Side chain changes in a minibinder against an IrrE N-terminal-like domain protein

The target was an IrrE N-terminal-like domain-containing protein from Eubacteriales, or possibly one domain of it: MNYEDLLNEYTDEDLIIKEKPLQSSNGRIYNNRIAIRKDMPTVDKTCTLAEELGHYYTSSGDILDQENISNRKQEHRARMWAYSKLLPLQFFVLAFKHGCRSIHETAEFLEVSEEFLVDCINAYYSKYGPFLETNGYLFMFSETGLNISKKIV

The starting binder had 67 residues: MSKEELEEIYEQQYTFGSYGSLIQMKESLKEEIKELEKDDDEESKKKKRWLELILKAVELQIKEAEQ

The predicted pose of the binder on its target:
């Protein structure tokens, strides 16, 4: 999912997404308004927008309960939402089938920043542990690395 | 290692990460293989063989990174 796809799917009358000449941050959210720093590569806009959407959609899990969530818990929830949107596990299988062999090639193929990809792998390591078997593949996570192995019969 | 085994390892693996991540993956694999050795059922034996192939691939990548 690229920047245009995110904009098309999530921009509506209740959620306003605009590019702004931000200087102190890459993105901001206030109520129903998301601002993305205008002067960034498109992949950085994609990753930033996904994180701000994560804040919007997970700010309470239920809007009424937002003040009971610590800033670190909210940041974690928003990032996990973003990872699930941009880097679902099946996309790593697509990178495998495409022949990607490095973080650089994988990030380029999946249209995300290398930093976002590495942060996602680290978060999946924390979530799933070192091993996750699904859909005929074994995923092996580490803090900054990934192995995907096709199941032998 | 035969040519067919090498090709199978490359076709079945997708691995990337820093040198430290490769070392971490190696240690995690060795630990899991050791746990699987405690069981005698066919599923554990098949998974052990599978992890041993992955371990070979990770060890090759570590060797390449050390050059």
């Amino acid at each position: 999912m690229n920047y245009e796809d995110l904009l098309n799917e999530y921009t509506d009358e209740d959620l306003i997404i605009k590019e702004k000449p931000l200087q102190s941050s890459n993105g901001r959210i206030y109520n129903n308004r998301i601002a993305i720093r205008k002067d960034m590569p498109t992949v950085d806009k994609t990753c930033t927008l996904a994180e701000e959407l994560g804040h919007y959609y997970t700010s309470s899990g239920d809007i009424l309960d937002q003040e009971n969530i610590s800033n670190r818990k909210q940041e974690h929830r928003a990032r996990m939402w973003a990872y699930s949107k941009l880097l679902p596990l099946q996309f790593f299988v697509l990178a495998f089938k495409h022949g990607c062999r490095s973080i650089h090639e994988t990030a380029e193929f999946l249209e995300v920043s290398e930093e976002f990809l590495v942060d996602c792998i680290n978060a999946y390591y924390s979530k799933y542990g070192p091993f996750l078997e699904t859909n005929g593949y074994l995923f092996m996570f580490s803090e900054t690395g990934l192995n995907i192995s096709k199941k032998i019969v | 290692m035969s040519k067919e085994e090498l090709e199978e390892i490359y076709e079945q693996q997708y691995t990337f990460g820093s040198y430290g991540s490769l070392i971490q993956m190696k240690e995690s694999l060795k630990e899991e293989i050791k746990e699987l050795e405690k069981d005698d059922d066919e599923e554990s034996k098949k998974k052990k063989r599978w992890l041993e192939l992955i371990l070979k691939a990770v060890e090759l990548q570590i060797k390449e990174a050390e050059q």

The site centred on a target strand running from L146 to K150. The binder laid its own short strand alongside it, with backbone hydrogen bonds from Y14 and F16. The binder's second helix covered target F131 and M140 and the loop from S142 to G145, while its third helix reached target L138 and the stretch from S149 to I152.

Structures and outcomes alike were computed, with a model's assessment of each interface standing in for an experiment. Each mutant was made from the current lead, the best design up to that point, and compared with it.

The first mutant changed Q to F at position 13 and S to V at position 28, and it ranked lower than the starting design. On the binder's strand, Q13 had made hydrogen bonds to target N147 and S149, which a phenyl ring cannot make. In the second helix, S28 had rested against target F131. The mutant could not be placed reliably, and the effects of the two substitutions could not be separated.

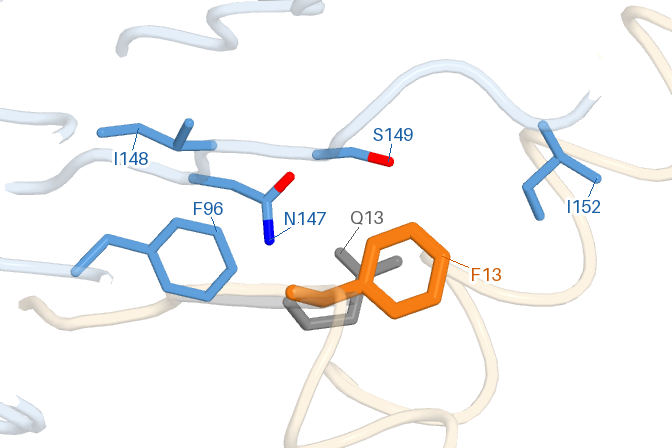
Q to F at position 13, with the old side chain in gray, the new one in orange, and target residues including N147 and S149 in blue. In every panel, a dashed line is a polar contact in that particular model; the description keeps to bonds found in a majority of the models.

E to P at position 11, together with S to G at position 28, was expected to hurt a great deal. E11, in the first helix, had only grazed target F96, and glycine removed the side chain that had met target F131. The new pose was uncertain. Both proline and glycine tend to destabilize helices, so the damage may have been to the binder's own fold.

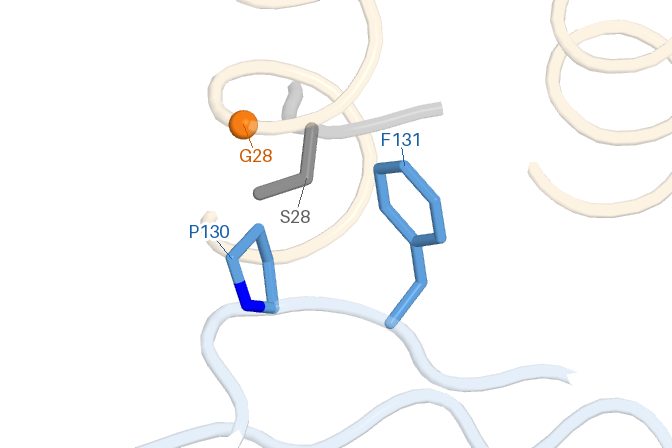
S to G at position 28, beside target P130 and F131.

With M to E at position 25 and L to V at position 51, the modelled interaction got much weaker. M25 had reached from the second helix to target M140, S142, G145 and L146, whereas L51 in the third helix had only brushed L138. No dependable pose emerged. The cost of burying a charge where methionine had been was a plausible cause, though the valine could have contributed.

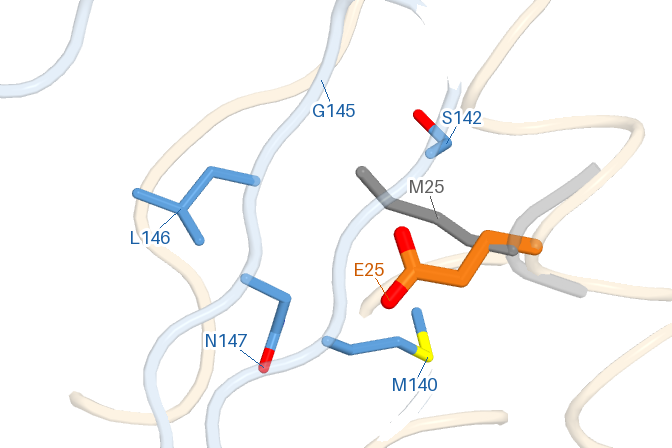
M to E at position 25, laid onto the earlier design's pose, near target M140, S142, G145 and L146.

A single substitution, S to Q at position 21, was predicted to diminish binding sharply. From the second helix, S21 had formed hydrogen bonds with target S142 and T144 and with the backbone of T144 and G145. The model could not settle the mutant's position. Glutamine also forms hydrogen bonds, but it was probably too long for a spot so close to the loop.

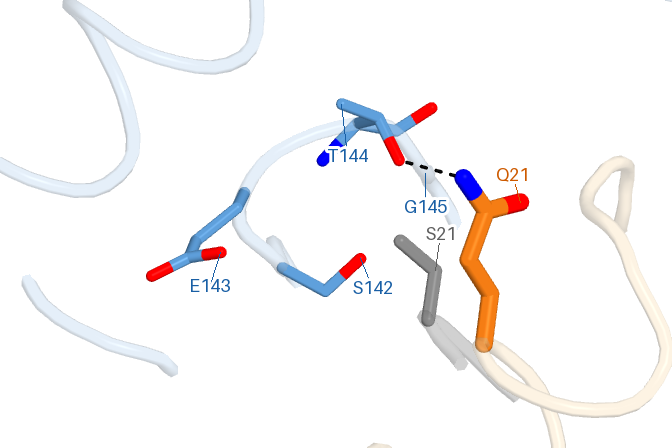
S to Q at position 21, facing target S142, E143, T144 and G145.

M to Q at position 25 came with K to N at position 46, and the pair ranked lower. K46, in the third helix, had made only glancing contact with target I152 and V153, while M25 had been well embedded. The new contacts were unclear. Since glutamine is uncharged and about the size of methionine, the result suggested that even a neutral amide suited the patch around target M140 poorly.

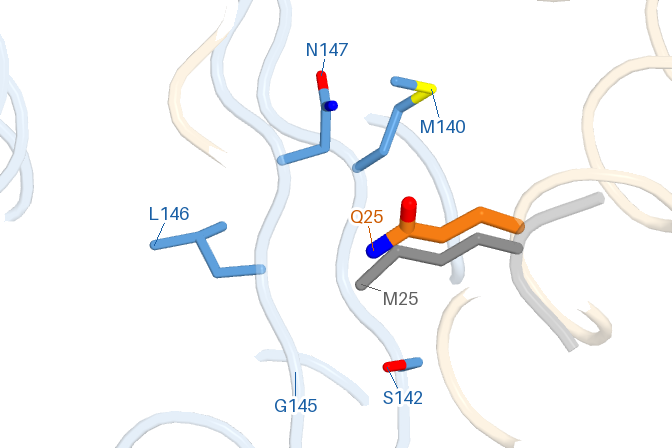
M to Q at position 25, near target M140, S142, G145 and L146.

Changing M to Y at position 25 left the ranking about the same. The tyrosine kept contact with target M140 and L146, exchanged S142 and G145 for N147, and formed a hydrogen bond to the backbone of L146. Elsewhere, binder K47 gained a salt bridge to target E133, but Q13, S21 and Q24 lost hydrogen bonds. The position apparently accepted a larger, mostly hydrophobic side chain, and the starting design remained the current lead.

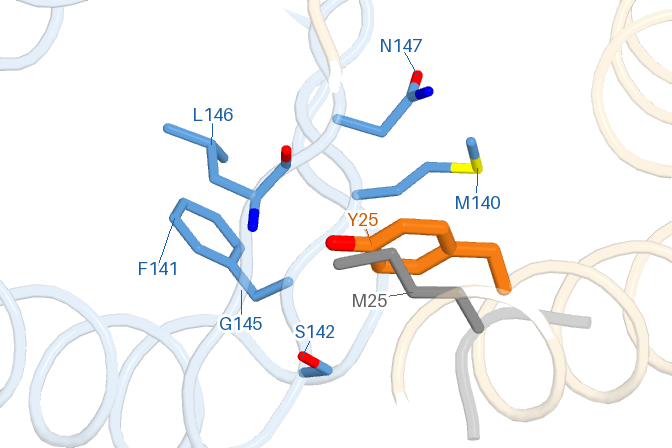
M to Y at position 25, with target M140, L146 and N147.

L to W at position 29, combined with L to V at position 53, was expected to hurt. In the second helix, L29 had touched target F131 and M140, while the tryptophan met M140 and N147. In the third helix, valine still reached target I152, as leucine had. Binder Q13 and Q24 lost hydrogen bonds, so the bulky ring may have nudged the binder out of position.

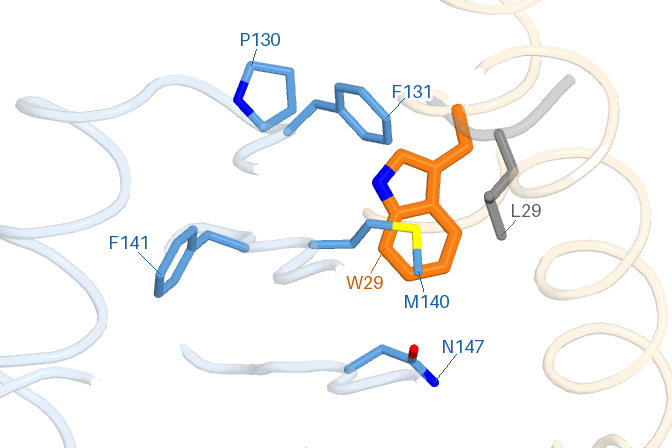
L to W at position 29, among target F131, M140 and N147.

The modelled interaction got weaker with I to Y at position 54 alone. I54 had sat in the third helix against target S149, and the mutant had no reliable placement. A long, rigid aromatic side chain probably needed more room than there was between that helix and the target strand.

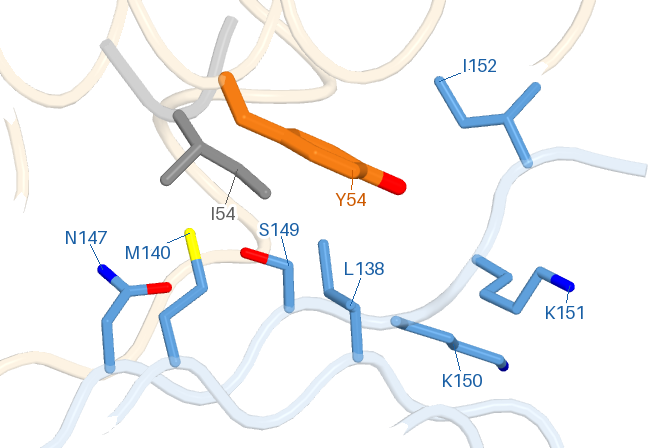
I to Y at position 54, near target L138, M140, N147 and S149.

Another mutant paired S to Q at position 21 with Q to R at position 24, and it ranked far lower. Q24, a helical turn from S21, had formed a hydrogen bond to target Y125 and leaned on S142. The new arrangement was uncertain. Glutamine at 21 had already caused a large drop alone, so all that could be said of arginine was that it offered no rescue.

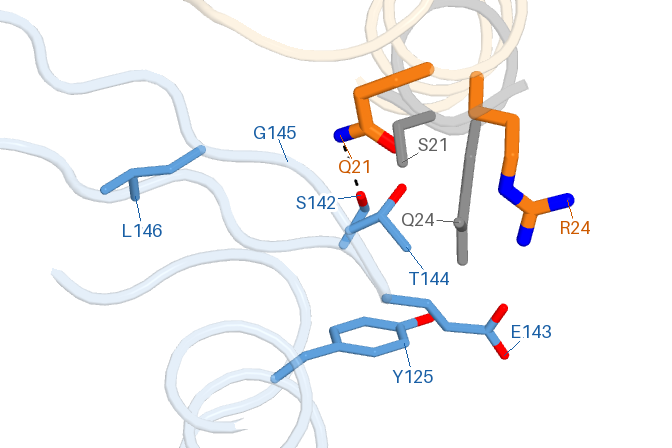
S to Q at position 21 and Q to R at position 24, with target Y125 and S142 through L146.

S to T at position 21, with L to F at position 53, made no appreciable difference to predicted binding. Threonine kept a hydrogen bond to target T144 but gave up serine's other bonds to the loop, and phenylalanine preserved the contact with target I152. A small hydroxyl side chain thus seemed acceptable at 21 where glutamine had not been. Neither substitution was kept.

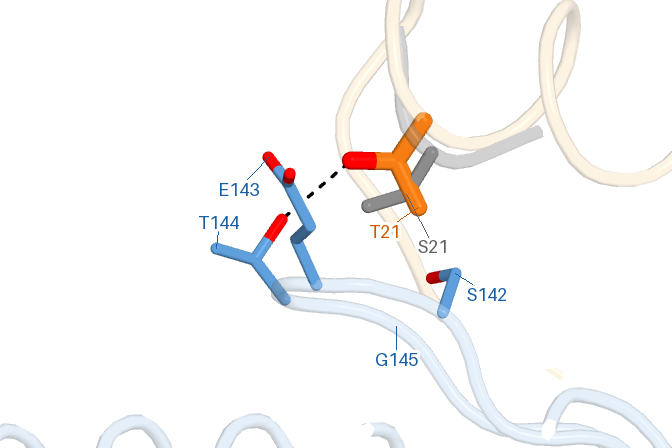
S to T at position 21, beside target S142, T144 and G145.

Y to M at position 14 was predicted to boost binding, and this mutant became the current lead. On the binder's strand, methionine kept tyrosine's contacts with target F96, C100 and I148, along with the backbone pairing to I148. The hydrogen bond to target T106 disappeared, and binder F16 now touched that residue. Binder Q13 also lost its bond to target S149. A flexible hydrophobic chain may have fitted this pocket well enough to outweigh those losses.

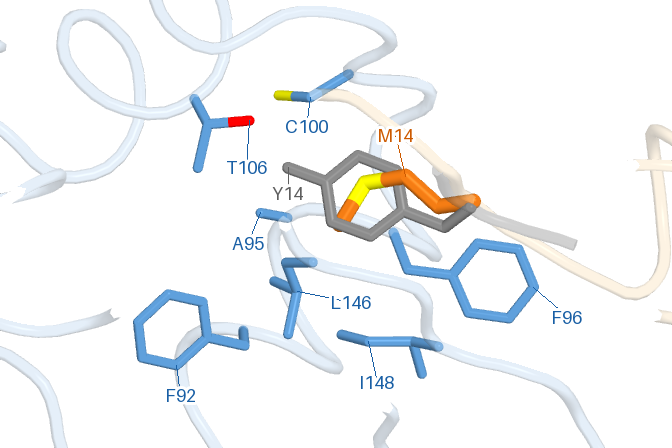
Y to M at position 14, among target F96, C100, T106 and I148.

On that background, T to N at position 15 and Q to E at position 24 made the modelled interaction much weaker. T15, on the strand, had formed a hydrogen bond to target N147, and Q24 had bonded to Y125 and the backbone of E143. No trustworthy pose was found. Glutamate near the acidic E143 might have been repelled, but either substitution could have been responsible.

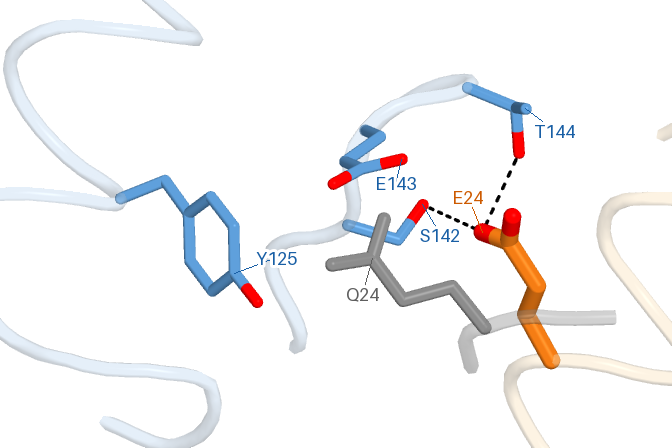
Q to E at position 24, near target Y125, S142 and E143.

By itself, T to N at position 15 ranked far lower, so a large drop did not require the glutamate. Asparagine still bonded to target N147 and also lay against it. Farther away, binder S21 lost a bond to T144, Q24 lost its bond to Y125, and M25 left M140. Threonine's beta-branched shape favors strands much more than asparagine's shape does, so it may have helped hold the binder in alignment.

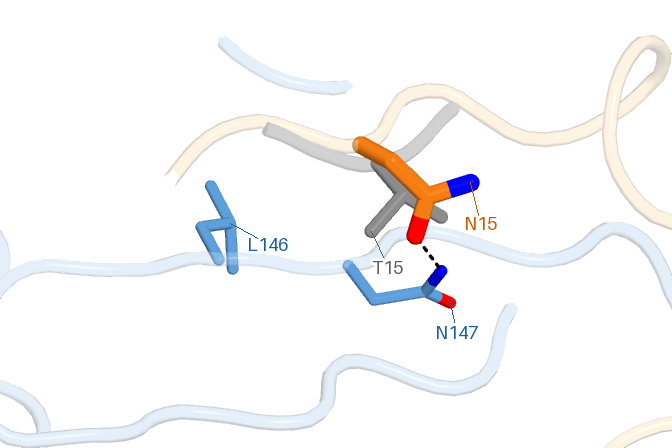
T to N at position 15, beside target L146 and N147.

Two substitutions in the third helix, W to Q at position 50 and I to N at position 54, were together expected to help, and both entered the current lead. Tryptophan had spread across target E133, Y137, L138 and S149 through I152. Glutamine covered less, touching K151 and I152, but formed hydrogen bonds to S149 and the backbone of I152. Where isoleucine had simply touched target S149, asparagine bonded to both N147 and S149. Matching these polar groups apparently made up for the smaller footprint and for a lost backbone bond between binder Q12 and target K150, though neither substitution could be credited alone.

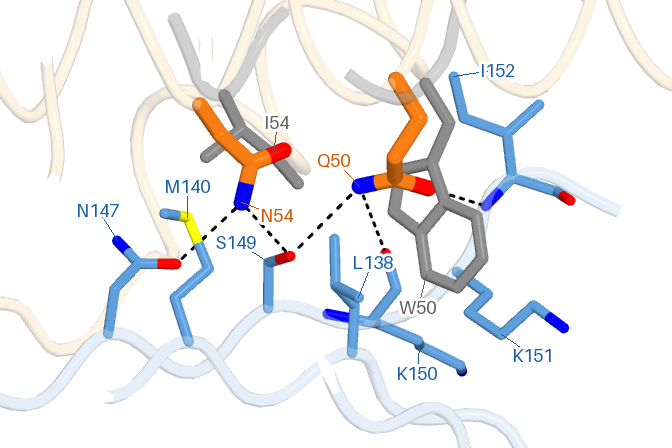
W to Q at position 50 and I to N at position 54, with target N147, S149, K151 and I152.

Predicted binding fell steeply with T to H at position 15 and K to W at position 46. Histidine lost threonine's hydrogen bond and only skimmed target R101, L146 and N147. Tryptophan found no lasting partner, whereas lysine had touched V153. Binder S18 and S21 also lost bonds to the target loop. The result fitted a preference for threonine at 15, although the tryptophan may have shared the blame.

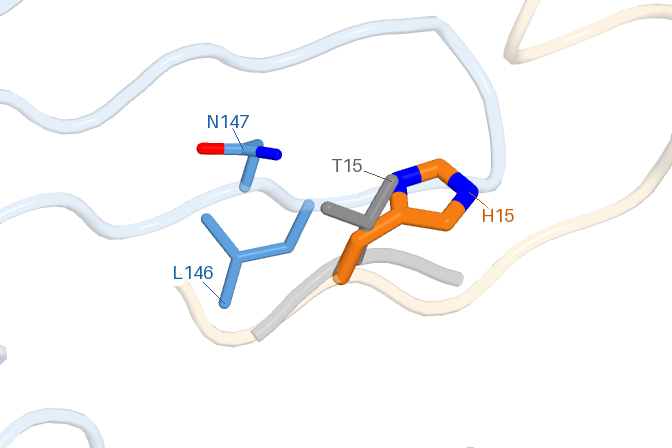
T to H at position 15, next to target L146 and N147.

A charge reversal, E to K at position 32, ranked about level with the current lead and was not kept. Both side chains lay against target F131 from the second helix. That contact probably relied on the aliphatic stem they have in common, with the charge at the tip mattering little.

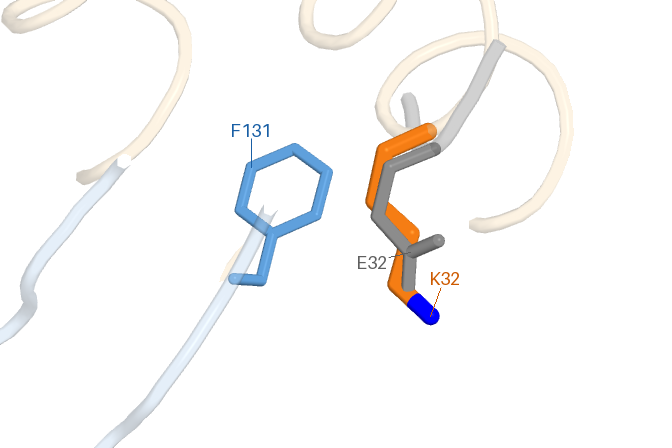
E to K at position 32, beside target F131.

L to F at position 6, along with M to F at position 14, was predicted to diminish binding. Position 6, in the first helix, had no consistent target contact before or after. F14 kept methionine's partners and added target R101, but binder S18 and S21 lost hydrogen bonds to the loop. Taken with the earlier tyrosine, this suggested that a rigid ring fitted less well at 14 than methionine, though an effect from position 6 could not be excluded.

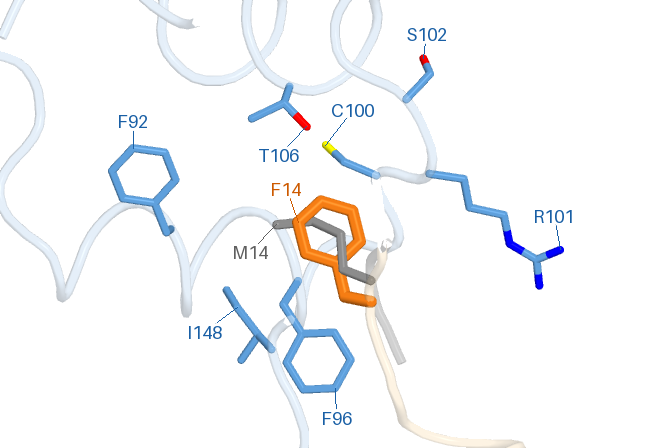
M to F at position 14, among target F96, C100, R101 and I148.

With S to V at position 28 and Q to L at position 50, the modelled interaction got stronger, and the mutant became the current lead. Valine kept serine's contact with target F131 and added M140. Leucine gave up glutamine's hydrogen bonds but nestled against L138, S149, K151 and I152, while binder K46 gained a bond to the backbone of V153. Better coverage of hydrophobic surface was a likely reason, with the share of each substitution unknown. Valine's presence here also hinted that phenylalanine at 13 had been the trouble in the first mutant.

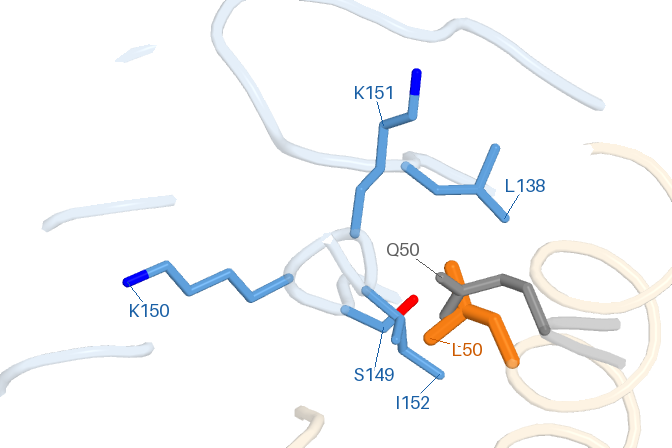
Q to L at position 50, with target L138, S149, K151 and I152.

N to S at position 54 ranked lower. Serine kept the hydrogen bonds to target N147 and S149 but lacked asparagine's close fit against N147, and binder K46 lost its hold on V153. The position seemed to need enough bulk to fill the gap as well as suitable polar groups.

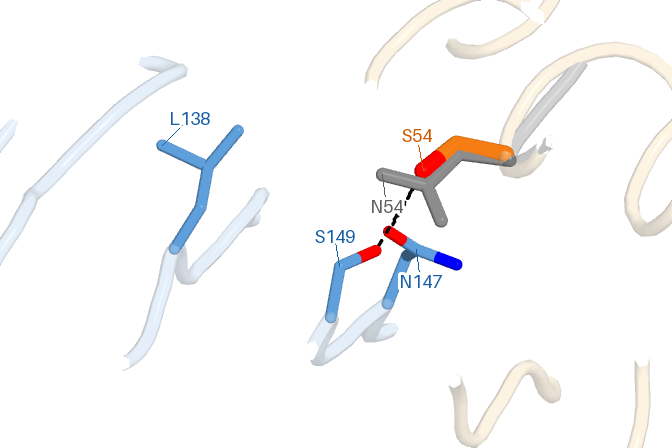
N to S at position 54, near target L138, N147 and S149.

The best design overall carried Y to M at position 14, S to V at position 28, W to L at position 50 (by way of Q) and I to N at position 54. It ranked far higher than the starting design, and its interface was predicted with confidence.

Its sequence was: MSKEELEEIYEQQMTFGSYGSLIQMKEVLKEEIKELEKDDDEESKKKKRLLELNLKAVELQIKEAEQ

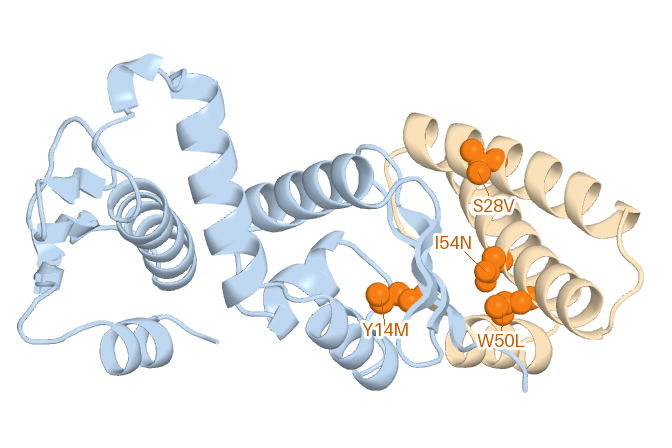
The whole final complex, with the target in pale blue, the binder in pale orange and the side chains that differ from the start as orange spheres.

Against this target, the predictions favored a binder strand paired with target L146 and I148. On that strand, they favored flexible, hydrophobic M14 against target F96, C100 and I148, with Q13 and especially T15 bonding to N147. Binder F16 lay against target I103, I121 and L146, but was never varied. In the second helix, they favored a small hydroxyl side chain at 21 beside the target loop, and hydrophobic residues at 25, 28 and 29 over the surface around F131 and M140. Tyrosine was tolerated at 25, as was either charge at 32. In the third helix, the preferred combination was leucine at 50 and asparagine at 54, the latter bonding to target N147 and S149.

The clearest things to avoid, according to the predictions, were glutamine at 21, asparagine at 15, and tyrosine or serine at 54. With less certainty, because they came in pairs of substitutions, the predictions also disfavored phenylalanine at 13 or 14, histidine at 15, glutamate or glutamine at 25, tryptophan at 29, and proline or glycine within the helices.